The target is a RidA family protein from Chloroflexota.

Target sequence: MAKEVVAGNPGAPFAKAIKINGLMFTSGNCAAGDGIQAQTRQVLSNLEEILQAEGSSLKDVVKATVYLTNMADFSAMNETYVEIFGDDRPARTTVGVKELARDDFLIEIDLVVAL

Starting binder, an 88-residue minibinder: SLDDLSDEELKEKVLYLIGMLQYGTFEFPGYKGSGLSIEERIRKTEEFIAFLRRMLERFKDDPELRKKIEAAIKDAQGLLASLKKKAQ

The two are predicted to dock like this:
């Protein structure tokens, strides 16, 4: 099946997402913000905007992959994550990584979405 | 040079550079991303903020672009503060 590209913003060297076979795969998303909870909220808000532009929502997410630069942030990240996903929690992987693309980024998330 | 571009061409370049800021790789002249020392990244970030301020003056009749430039300045100032903390 042919893939369908959701084009990236100017300056991004990647698509916002790729659609194929009834699934959508988003690029990883980061956002500025003061502390892990602010960044988690902003990242999920940005991702939800992408999904809504494509006729979907966080309710349709089947997998989330979460990258943290400091696993000490795990509990605080979870608090915000659970608040936002509520009862519609996807499968999830969470890992610690050495760093992200900008020095001030604490979290990155990518999603797989059922269309 | 950037001074030789038409306003339309310069606007496209500004939007491109703002996008690259979001993803941690600047293609603003002379900057190639996170491979630089923290001191060099501080200097490049300061230069980028100065450039964006000049673009605010250049595009004073384009409120949508100015809004994006102002947001980018705020974002870059936050990055600069974080870099300066790490350099201490």
């Amino acid at each position: 099946m042919a893939k369908e590209v959701v084009a990236g913003n100017p300056g991004a060297p990647f698509a916002k997402a790729i659609k194929i076979n009834g699934l959508m795969f988003t690029s990883g998303n980061c956002a500025a913000g003061d502390g892990i909870q602010a960044q988690t909220r902003q990242v999920l808000s940005n991702l939800e905007e992408i999904l809504q532009a494509e006729g979907s929502s966080l309710k349709d997410v089947v997998k989330a992959t979460v990258y943290l630069t400091n696993m000490a942030d795990f509990s605080a990240m979870n608090e915000t994550y659970v608040e936002i996903f509520g009862d519609d929690r996807p499968a999830r992987t969470t890992v610690g990584v050495k760093e992200l693309a900008r020095d001030d980024f604490l979290i990155e998330i990518d999603l797989v979405v059922a269309l | 040079s950037l001074d030789d571009l038409s306003d339309e061409e310069l606007k496209e370049k500004v939007l491109y550079l703002i996008g690259m800021l979001q993803y941690g790789t600047f293609e603003f002249p002379g900057y190639k991303g996170s491979g630089l020392s923290i001191e060099e990244r501080i200097r490049k970030t300061e230069e980028f903020i100065a450039f964006l301020r000049r673009m605010l003056e250049r595009f004073k009749d384009d409120p949508e672009l100015r809004k994006k430039i102002e947001a980018a300045i705020k974002d870059a100032q936050g990055l600069l503060a974080s870099l300066k903390k790490k350099a201490q």

All structures and binding outcomes here are predictions from modelled interfaces, not measurements.

## Proline in helix 1

What does Leu21Pro do to the starting binder, our first incumbent? The design is predicted to bind far worse. Leu21 hydrogen-bonds through the backbone to the target's Arg102, while the proline version cannot be placed reliably. Proline lacks an amide hydrogen and probably distorts the helix here.

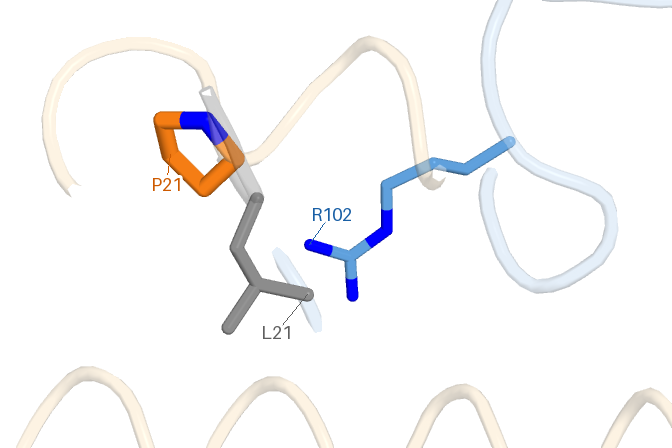
Leu21Pro near the target's Arg102, with the old side chain gray, the new one orange and target residues blue. The close-ups each come from a single predicted structure, whose polar contacts are dashed; a bond that most other predictions lack is treated as absent in the text.

## A larger ring at 23

Does Tyr23Trp help? By the model, binding becomes less likely. Tyr23, in helix 1, rests against the target's Ala12 and Phe14, but with tryptophan no dependable pose emerges. The bulkier ring may not fit there.

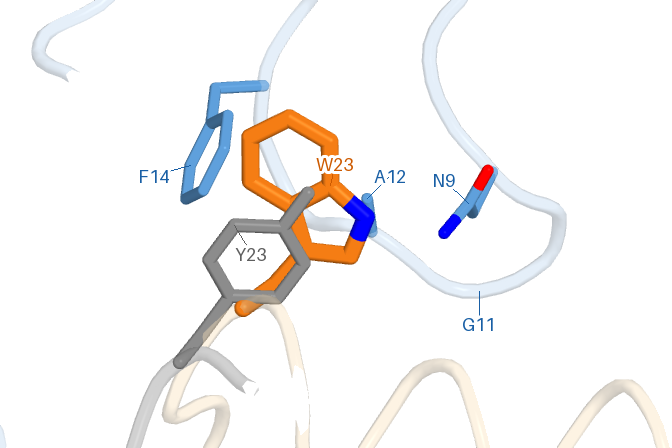
Tyr23Trp with the target's Asn9, Gly11, Ala12 and Phe14.

## Removing a charge at 86

How does Lys86Phe fare? It is predicted to bind worse. Lys86, in helix 3, lies against the target's Asp103, and the swap leaves the pose uncertain. An acidic neighbour presumably suits lysine better than an uncharged ring.

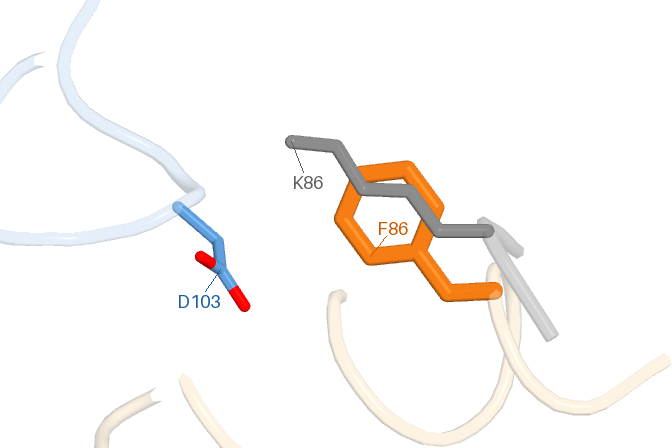
Lys86Phe beside the target's Asp103.

## A side chain at 78

What about Gly78Tyr, also in helix 3? This design is more likely to bind, by the model, and becomes the incumbent. Glycine only grazes the target's Asp104, whereas tyrosine covers its Ala32, Gly33 and Asp34. The binder's Asp75 also gains a backbone hydrogen bond to the target's Arg102. A flat ring seems well suited to a loop with so few bulky side chains.

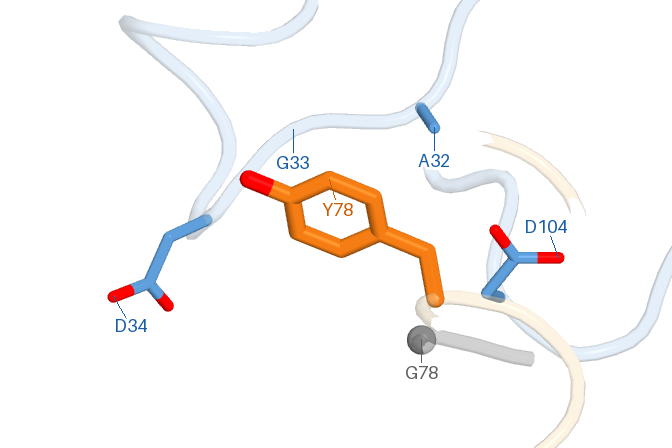
Gly78Tyr with the target's Ala32, Gly33, Asp34 and Asp104.

## Arginine at 78

With the target's Asp34 nearby, is Tyr78Arg an improvement? Predicted binding is far worse. The ring's packing against that loop gives way to an unreliable pose. A flexible positive side chain apparently cannot replace a broad, rigid surface.

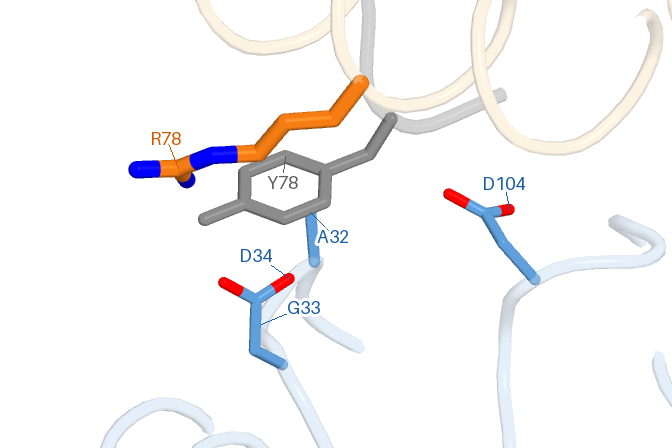
Tyr78Arg with the target's Ala32, Gly33, Asp34 and Asp104.

## Glutamine at 16

Does Tyr16Gln matter? Predicted binding is about the same, and the incumbent stays. Tyr16, in helix 1, leans on the target's Gly11, while glutamine merely brushes Pro10 and Gly11. This ring seems to contribute little.

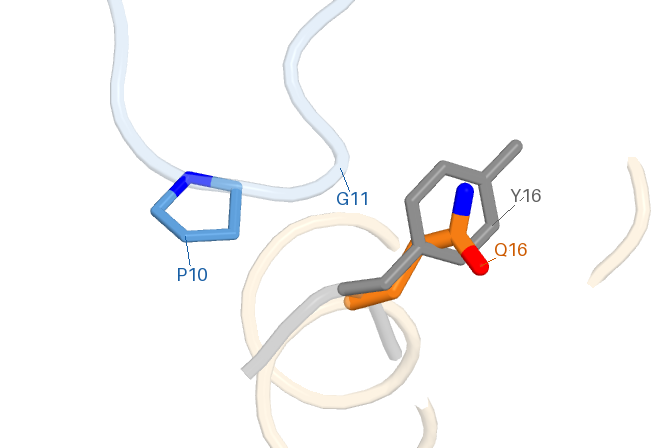
Tyr16Gln near the target's Pro10 and Gly11.

## Positions 20 and 82

What comes of Met20Gln + Ser82Ala? The pair is predicted to bind better and is carried forward. Gln20 sits closer against the target's Gly11 than methionine did. Ala82 gives up serine's hydrogen bond to the backbone of the target's Asp103 but still packs against Asp103 and Asp104.

Nearby, the binder's Leu79 gains contact with Asp103, and its Lys32 trades a salt bridge to the target's Glu99 for a hydrogen bond to the Ala101 backbone. Alanine may steady helix 3, but neither swap can be credited alone.

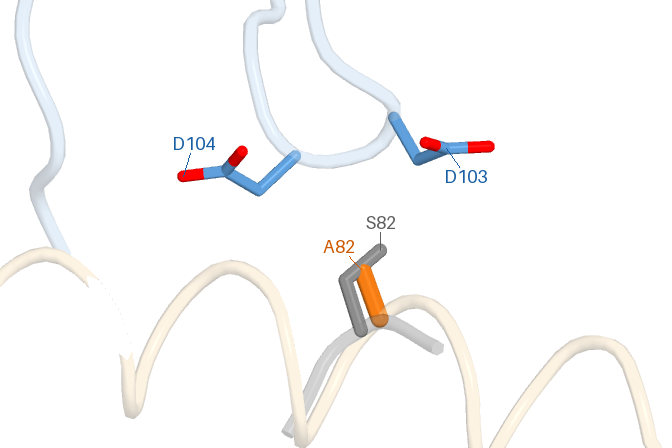
Ser82Ala beside the target's Asp103 and Asp104.

## A ring at 79

How does helix 3 take Leu79Tyr? The model rates binding less likely. Leucine packs against the target's Asp103, whereas tyrosine meets Arg102 instead. The binder's Lys32 returns to Glu99 and its Gln20 bonds to the Gly11 backbone, but its Tyr23 loses the target's Asn9. The ring may nudge the binder out of its preferred seat.

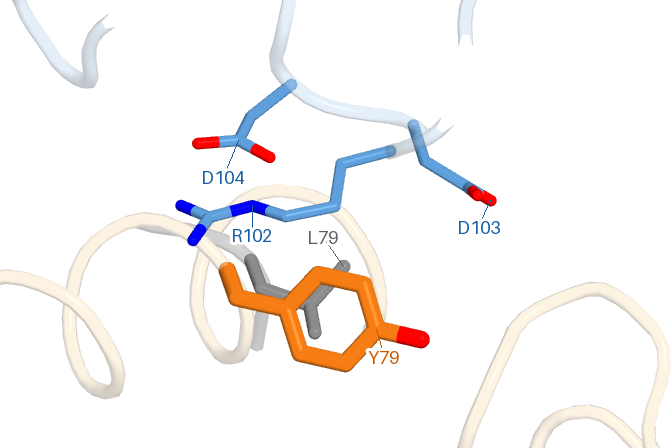
Leu79Tyr with the target's Arg102, Asp103 and Asp104.

## Swaps in helices 1 and 2

Where does Tyr16Met + Leu21Val + Gln22Lys + Arg54Glu lead? To better predicted binding and a new incumbent. Lys22 forms a backbone hydrogen bond with the target's Arg102, which glutamine only skimmed, and Val21 keeps leucine's bond to the same residue. Met16 touches the target more lightly than tyrosine, and position 54 has no lasting contact either way.

The binder's Lys32 leaves the target's Ala101 backbone for Glu99 and Asp103, and its Asp75 no longer crowds the like-charged Asp104. The added bond and eased repulsion are plausible causes, though no swap is isolated.

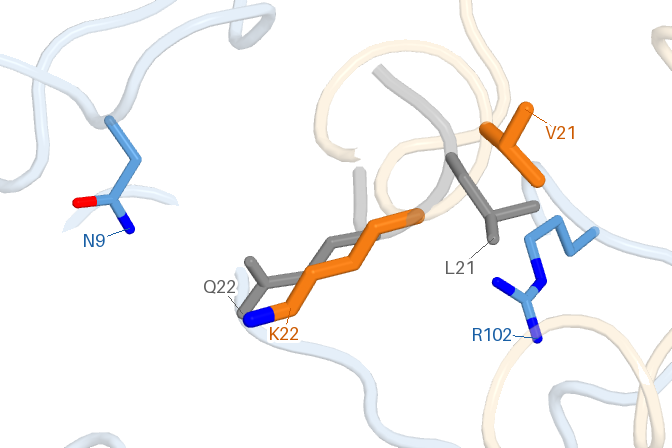
Gln22Lys + Leu21Val with the target's Asn9 and Arg102.

## An isomer at 79

What difference does Leu79Ile make? The design is predicted to bind far worse. Like tyrosine, isoleucine moves from the target's Asp103 to Arg102, and the binder's Tyr78 slips off Asp34 toward Asp104. Isoleucine is as greasy as leucine but branches nearer the backbone, so shape is probably what counts.

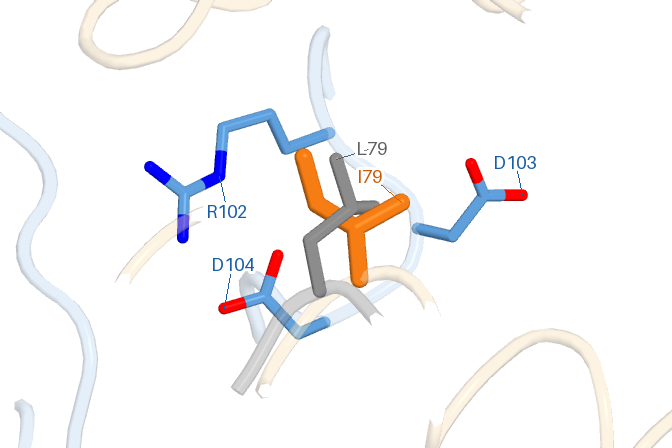
Leu79Ile with the target's Arg102, Asp103 and Asp104.

## A longer acid at 75

And Asp75Glu, in helix 3? Binding is less likely, by the model. Both acids make a salt bridge and a backbone hydrogen bond with the target's Arg102, so the contacts do not explain the drop.

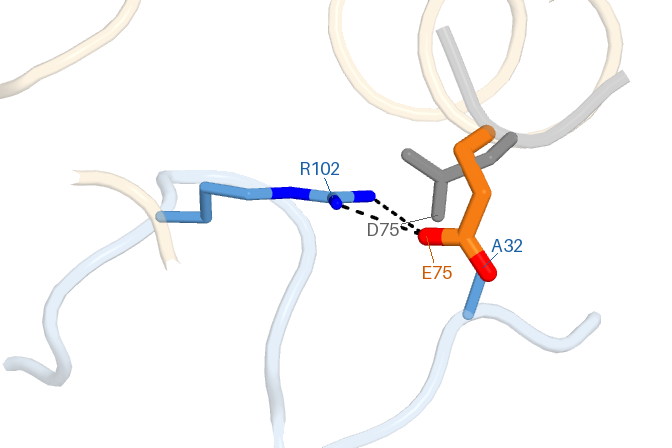
Asp75Glu with the target's Ala32 and Arg102.

## Glycines out and in

What is the effect of Gly19Asp + Gly24Ala + Tyr78Ala + Ala82Gly? Predicted binding falls sharply, and no trustworthy pose remains. The binder's Gly19 and Gly24 lay just within reach of the target, leaving perhaps little room for side chains. The other swaps remove the ring covering the target's Ala32 to Asp34 and the methyl against Asp103 and Asp104. Any of these could contribute.

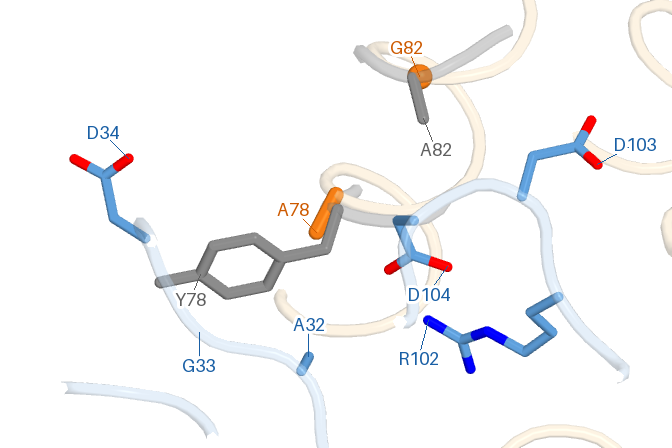
Tyr78Ala + Ala82Gly with the target's Ala32 to Asp34 and Arg102 to Asp104.

## Revisiting starting residues

How does Leu15Glu + Met16Tyr + Gln20Met + Tyr78Gly compare? It is far less likely to bind, by the model. Tyr16 and Met20 settle against the target's Gly11, but Glu15 loosens leucine's contact with Pro10, and Gly78 leaves the target's Ala32 to Asp34 uncovered. The binder's Leu79 and Ala82 also lose Asp103. Removing Tyr78 is a likely contributor, since adding it alone improved the prediction.

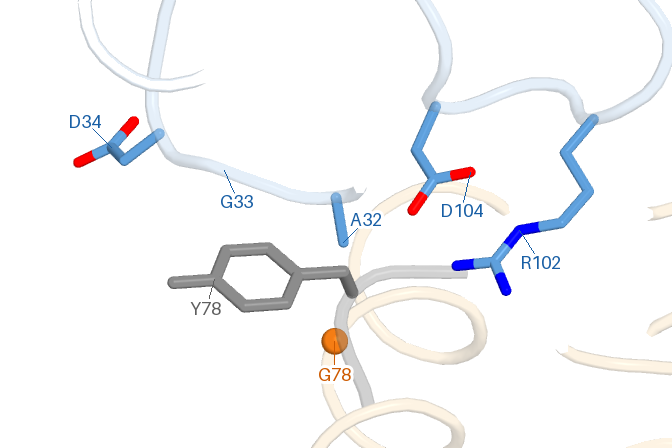
Tyr78Gly with the target's Ala32, Gly33, Asp34, Arg102 and Asp104.

## The binder's loop at 24 and 32

What happens with Gly24Tyr + Lys32His? The pair is predicted to bind far worse. Tyr24 packs against the target's Ala101, and His32 adds a hydrogen bond to that residue's backbone. However, histidine, usually uncharged, drops lysine's salt bridge to the target's Glu99, and the binder's Lys22 loses its bond to Arg102. These losses may outweigh the new contacts.

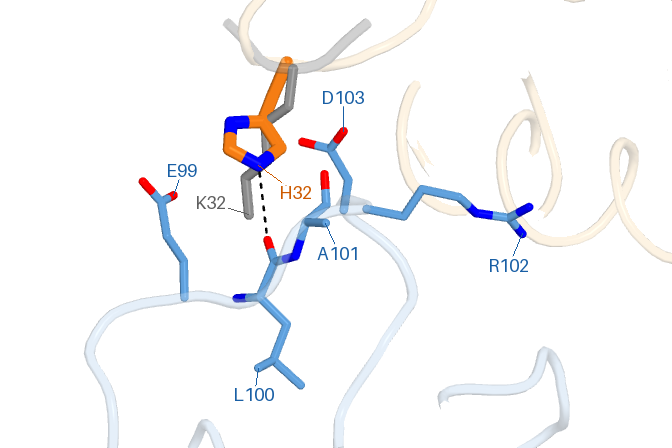
Lys32His with the target's Glu99 to Asp103.

## The same loop at 25 and 27

Does Thr25Val + Glu27Gly shift anything? The model finds binding about as likely as before, so the incumbent stands. Valine, shaped much like threonine, rests on the target's Pro13 just as threonine does. Position 27 stays clear of the target.

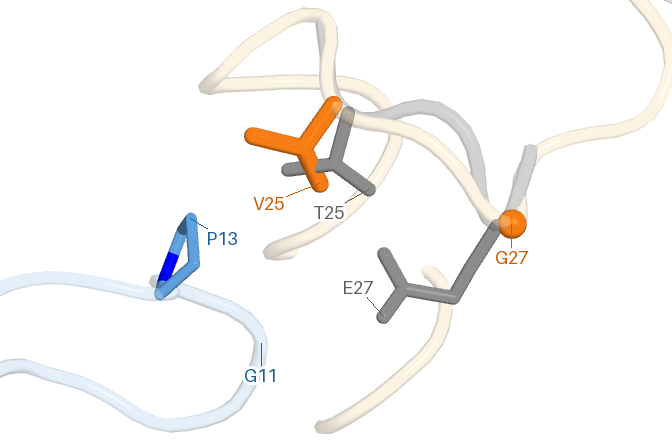
Thr25Val + Glu27Gly near the target's Gly11 and Pro13.

## Charges and a tryptophan

What of Leu15Lys + Tyr23Arg + Gly24Asp + Tyr78Trp? Binding is predicted to be far worse. Arg23 bonds to the backbone of the target's Gly28, abandoning tyrosine's hydrogen bond to Asn9 and its packing against Asn9, Ala12 and Phe14. Lys15 only grazes the target's Pro10, Asp24 makes glancing contacts, and the binder's Lys22 again loses its bond to Arg102. Trp78 covers the same residues as tyrosine, so the new charges are likelier causes, though this is untested.

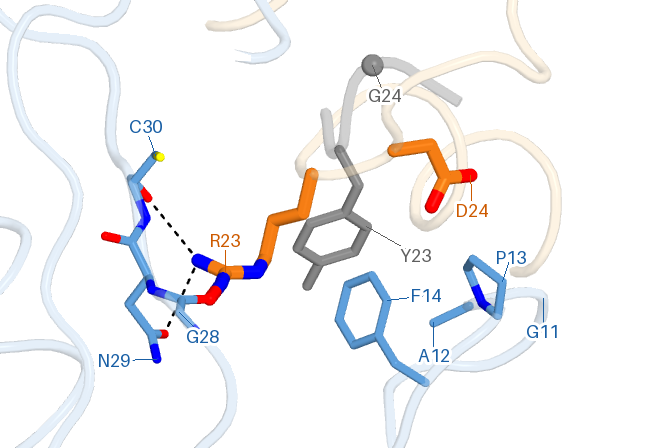
Tyr23Arg + Gly24Asp with the target's Gly11 to Phe14 and Gly28 to Cys30.

## Histidine at 83

Is Leu83His, in helix 3, a useful swap? The design is less likely to bind, by the model. Leucine packs against the target's Asp103, while histidine holds no steady contact. The binder's Arg41 also loses its salt bridge to Asp103, and its Lys32 no longer packs there. Leu83 seems to help seat this aspartate among its partners.

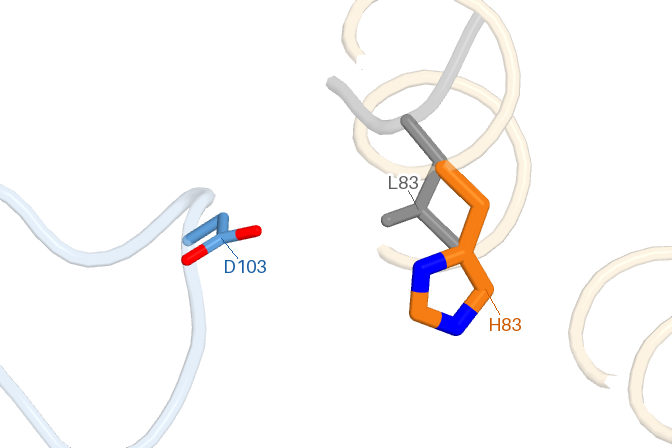
Leu83His near the target's Asp103.

## Glutamine at 26

What does Phe26Gln do in the binder's loop? It is predicted to bind better and takes over as incumbent. Neither residue touches the target steadily, so contacts offer no explanation. An effect on the loop's own shape is one possibility.

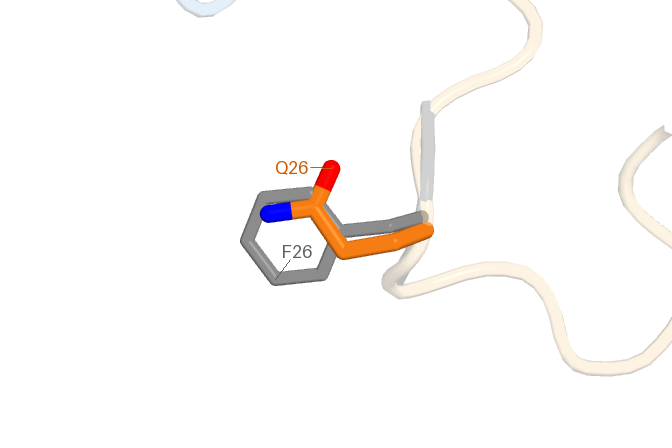
Phe26Gln, with no target residue close enough to draw.

## Swaps in helices 1 and 3

How does Lys22Asn + Tyr23Leu + Leu79Ile + Lys86Arg turn out? The model makes binding far less likely. Asn22 loses the backbone bond to the target's Arg102, and Leu23 keeps Ala12 and Phe14 but has no hydroxyl for Asn9. Arg86 preserves lysine's salt bridge to the target's Asp103, while Ile79 again shifts to Arg102. Leu79Ile was very costly alone and may explain much of the fall.

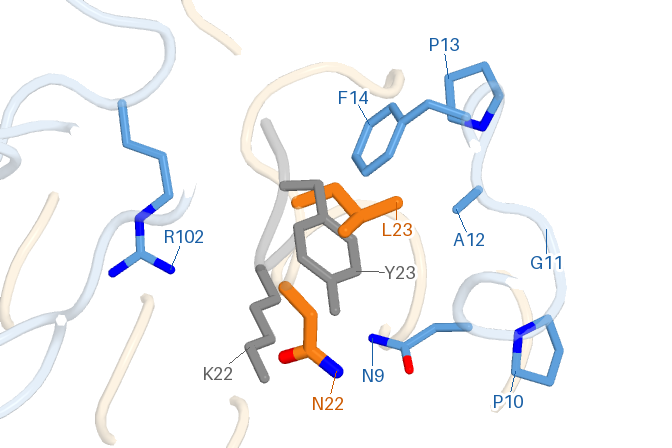
Tyr23Leu + Lys22Asn with the target's Asn9 to Phe14 and Arg102.

## What the predictions favor

The best design is the incumbent after Phe26Gln, which also carries Tyr16Met + Met20Gln + Leu21Val + Gln22Lys + Arg54Glu + Gly78Tyr + Ser82Ala. It has a confidently modelled interface and is predicted to bind far better than the starting binder.

Final sequence: SLDDLSDEELKEKVLMLIGQVKYGTQEFPGYKGSGLSIEERIRKTEEFIAFLREMLERFKDDPELRKKIEAAIKDAQYLLAALKKKAQ

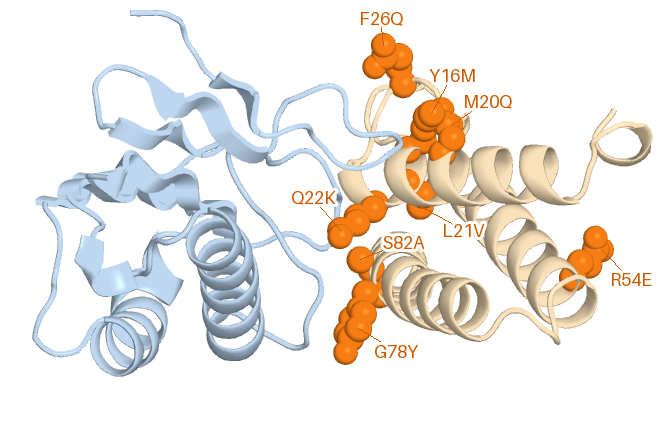
The final complex, with the target pale blue, the binder pale orange and side chains that differ from the start as orange spheres.

The predictions favor a binder that surrounds the target's Arg102 and Asp103. Arg102 takes backbone hydrogen bonds from binder positions 21, 22 and 75, plus a salt bridge from the short acid Asp75. Asp103 pairs with the binder's positive Arg41 and Lys86 and packs against its Leu79, Ala82 and Leu83. The binder's Lys32 adds a salt bridge to the target's Glu99.

On the neighbouring loops, the model prefers tyrosines: binder Tyr78 over the target's Ala32 to Asp34, and binder Tyr23 against Asn9, Ala12 and Phe14. Binder positions 16, 25 and 27 look tolerant, and glutamine is favored over phenylalanine at 26.

In the binder, the predictions argue against proline at 21, tryptophan at 23, glutamate at 75, glycine or arginine at 78, isoleucine or tyrosine at 79, histidine at 83 and phenylalanine at 86. Replacing Leu15 or Gly24 also looks risky, although those positions changed only alongside others.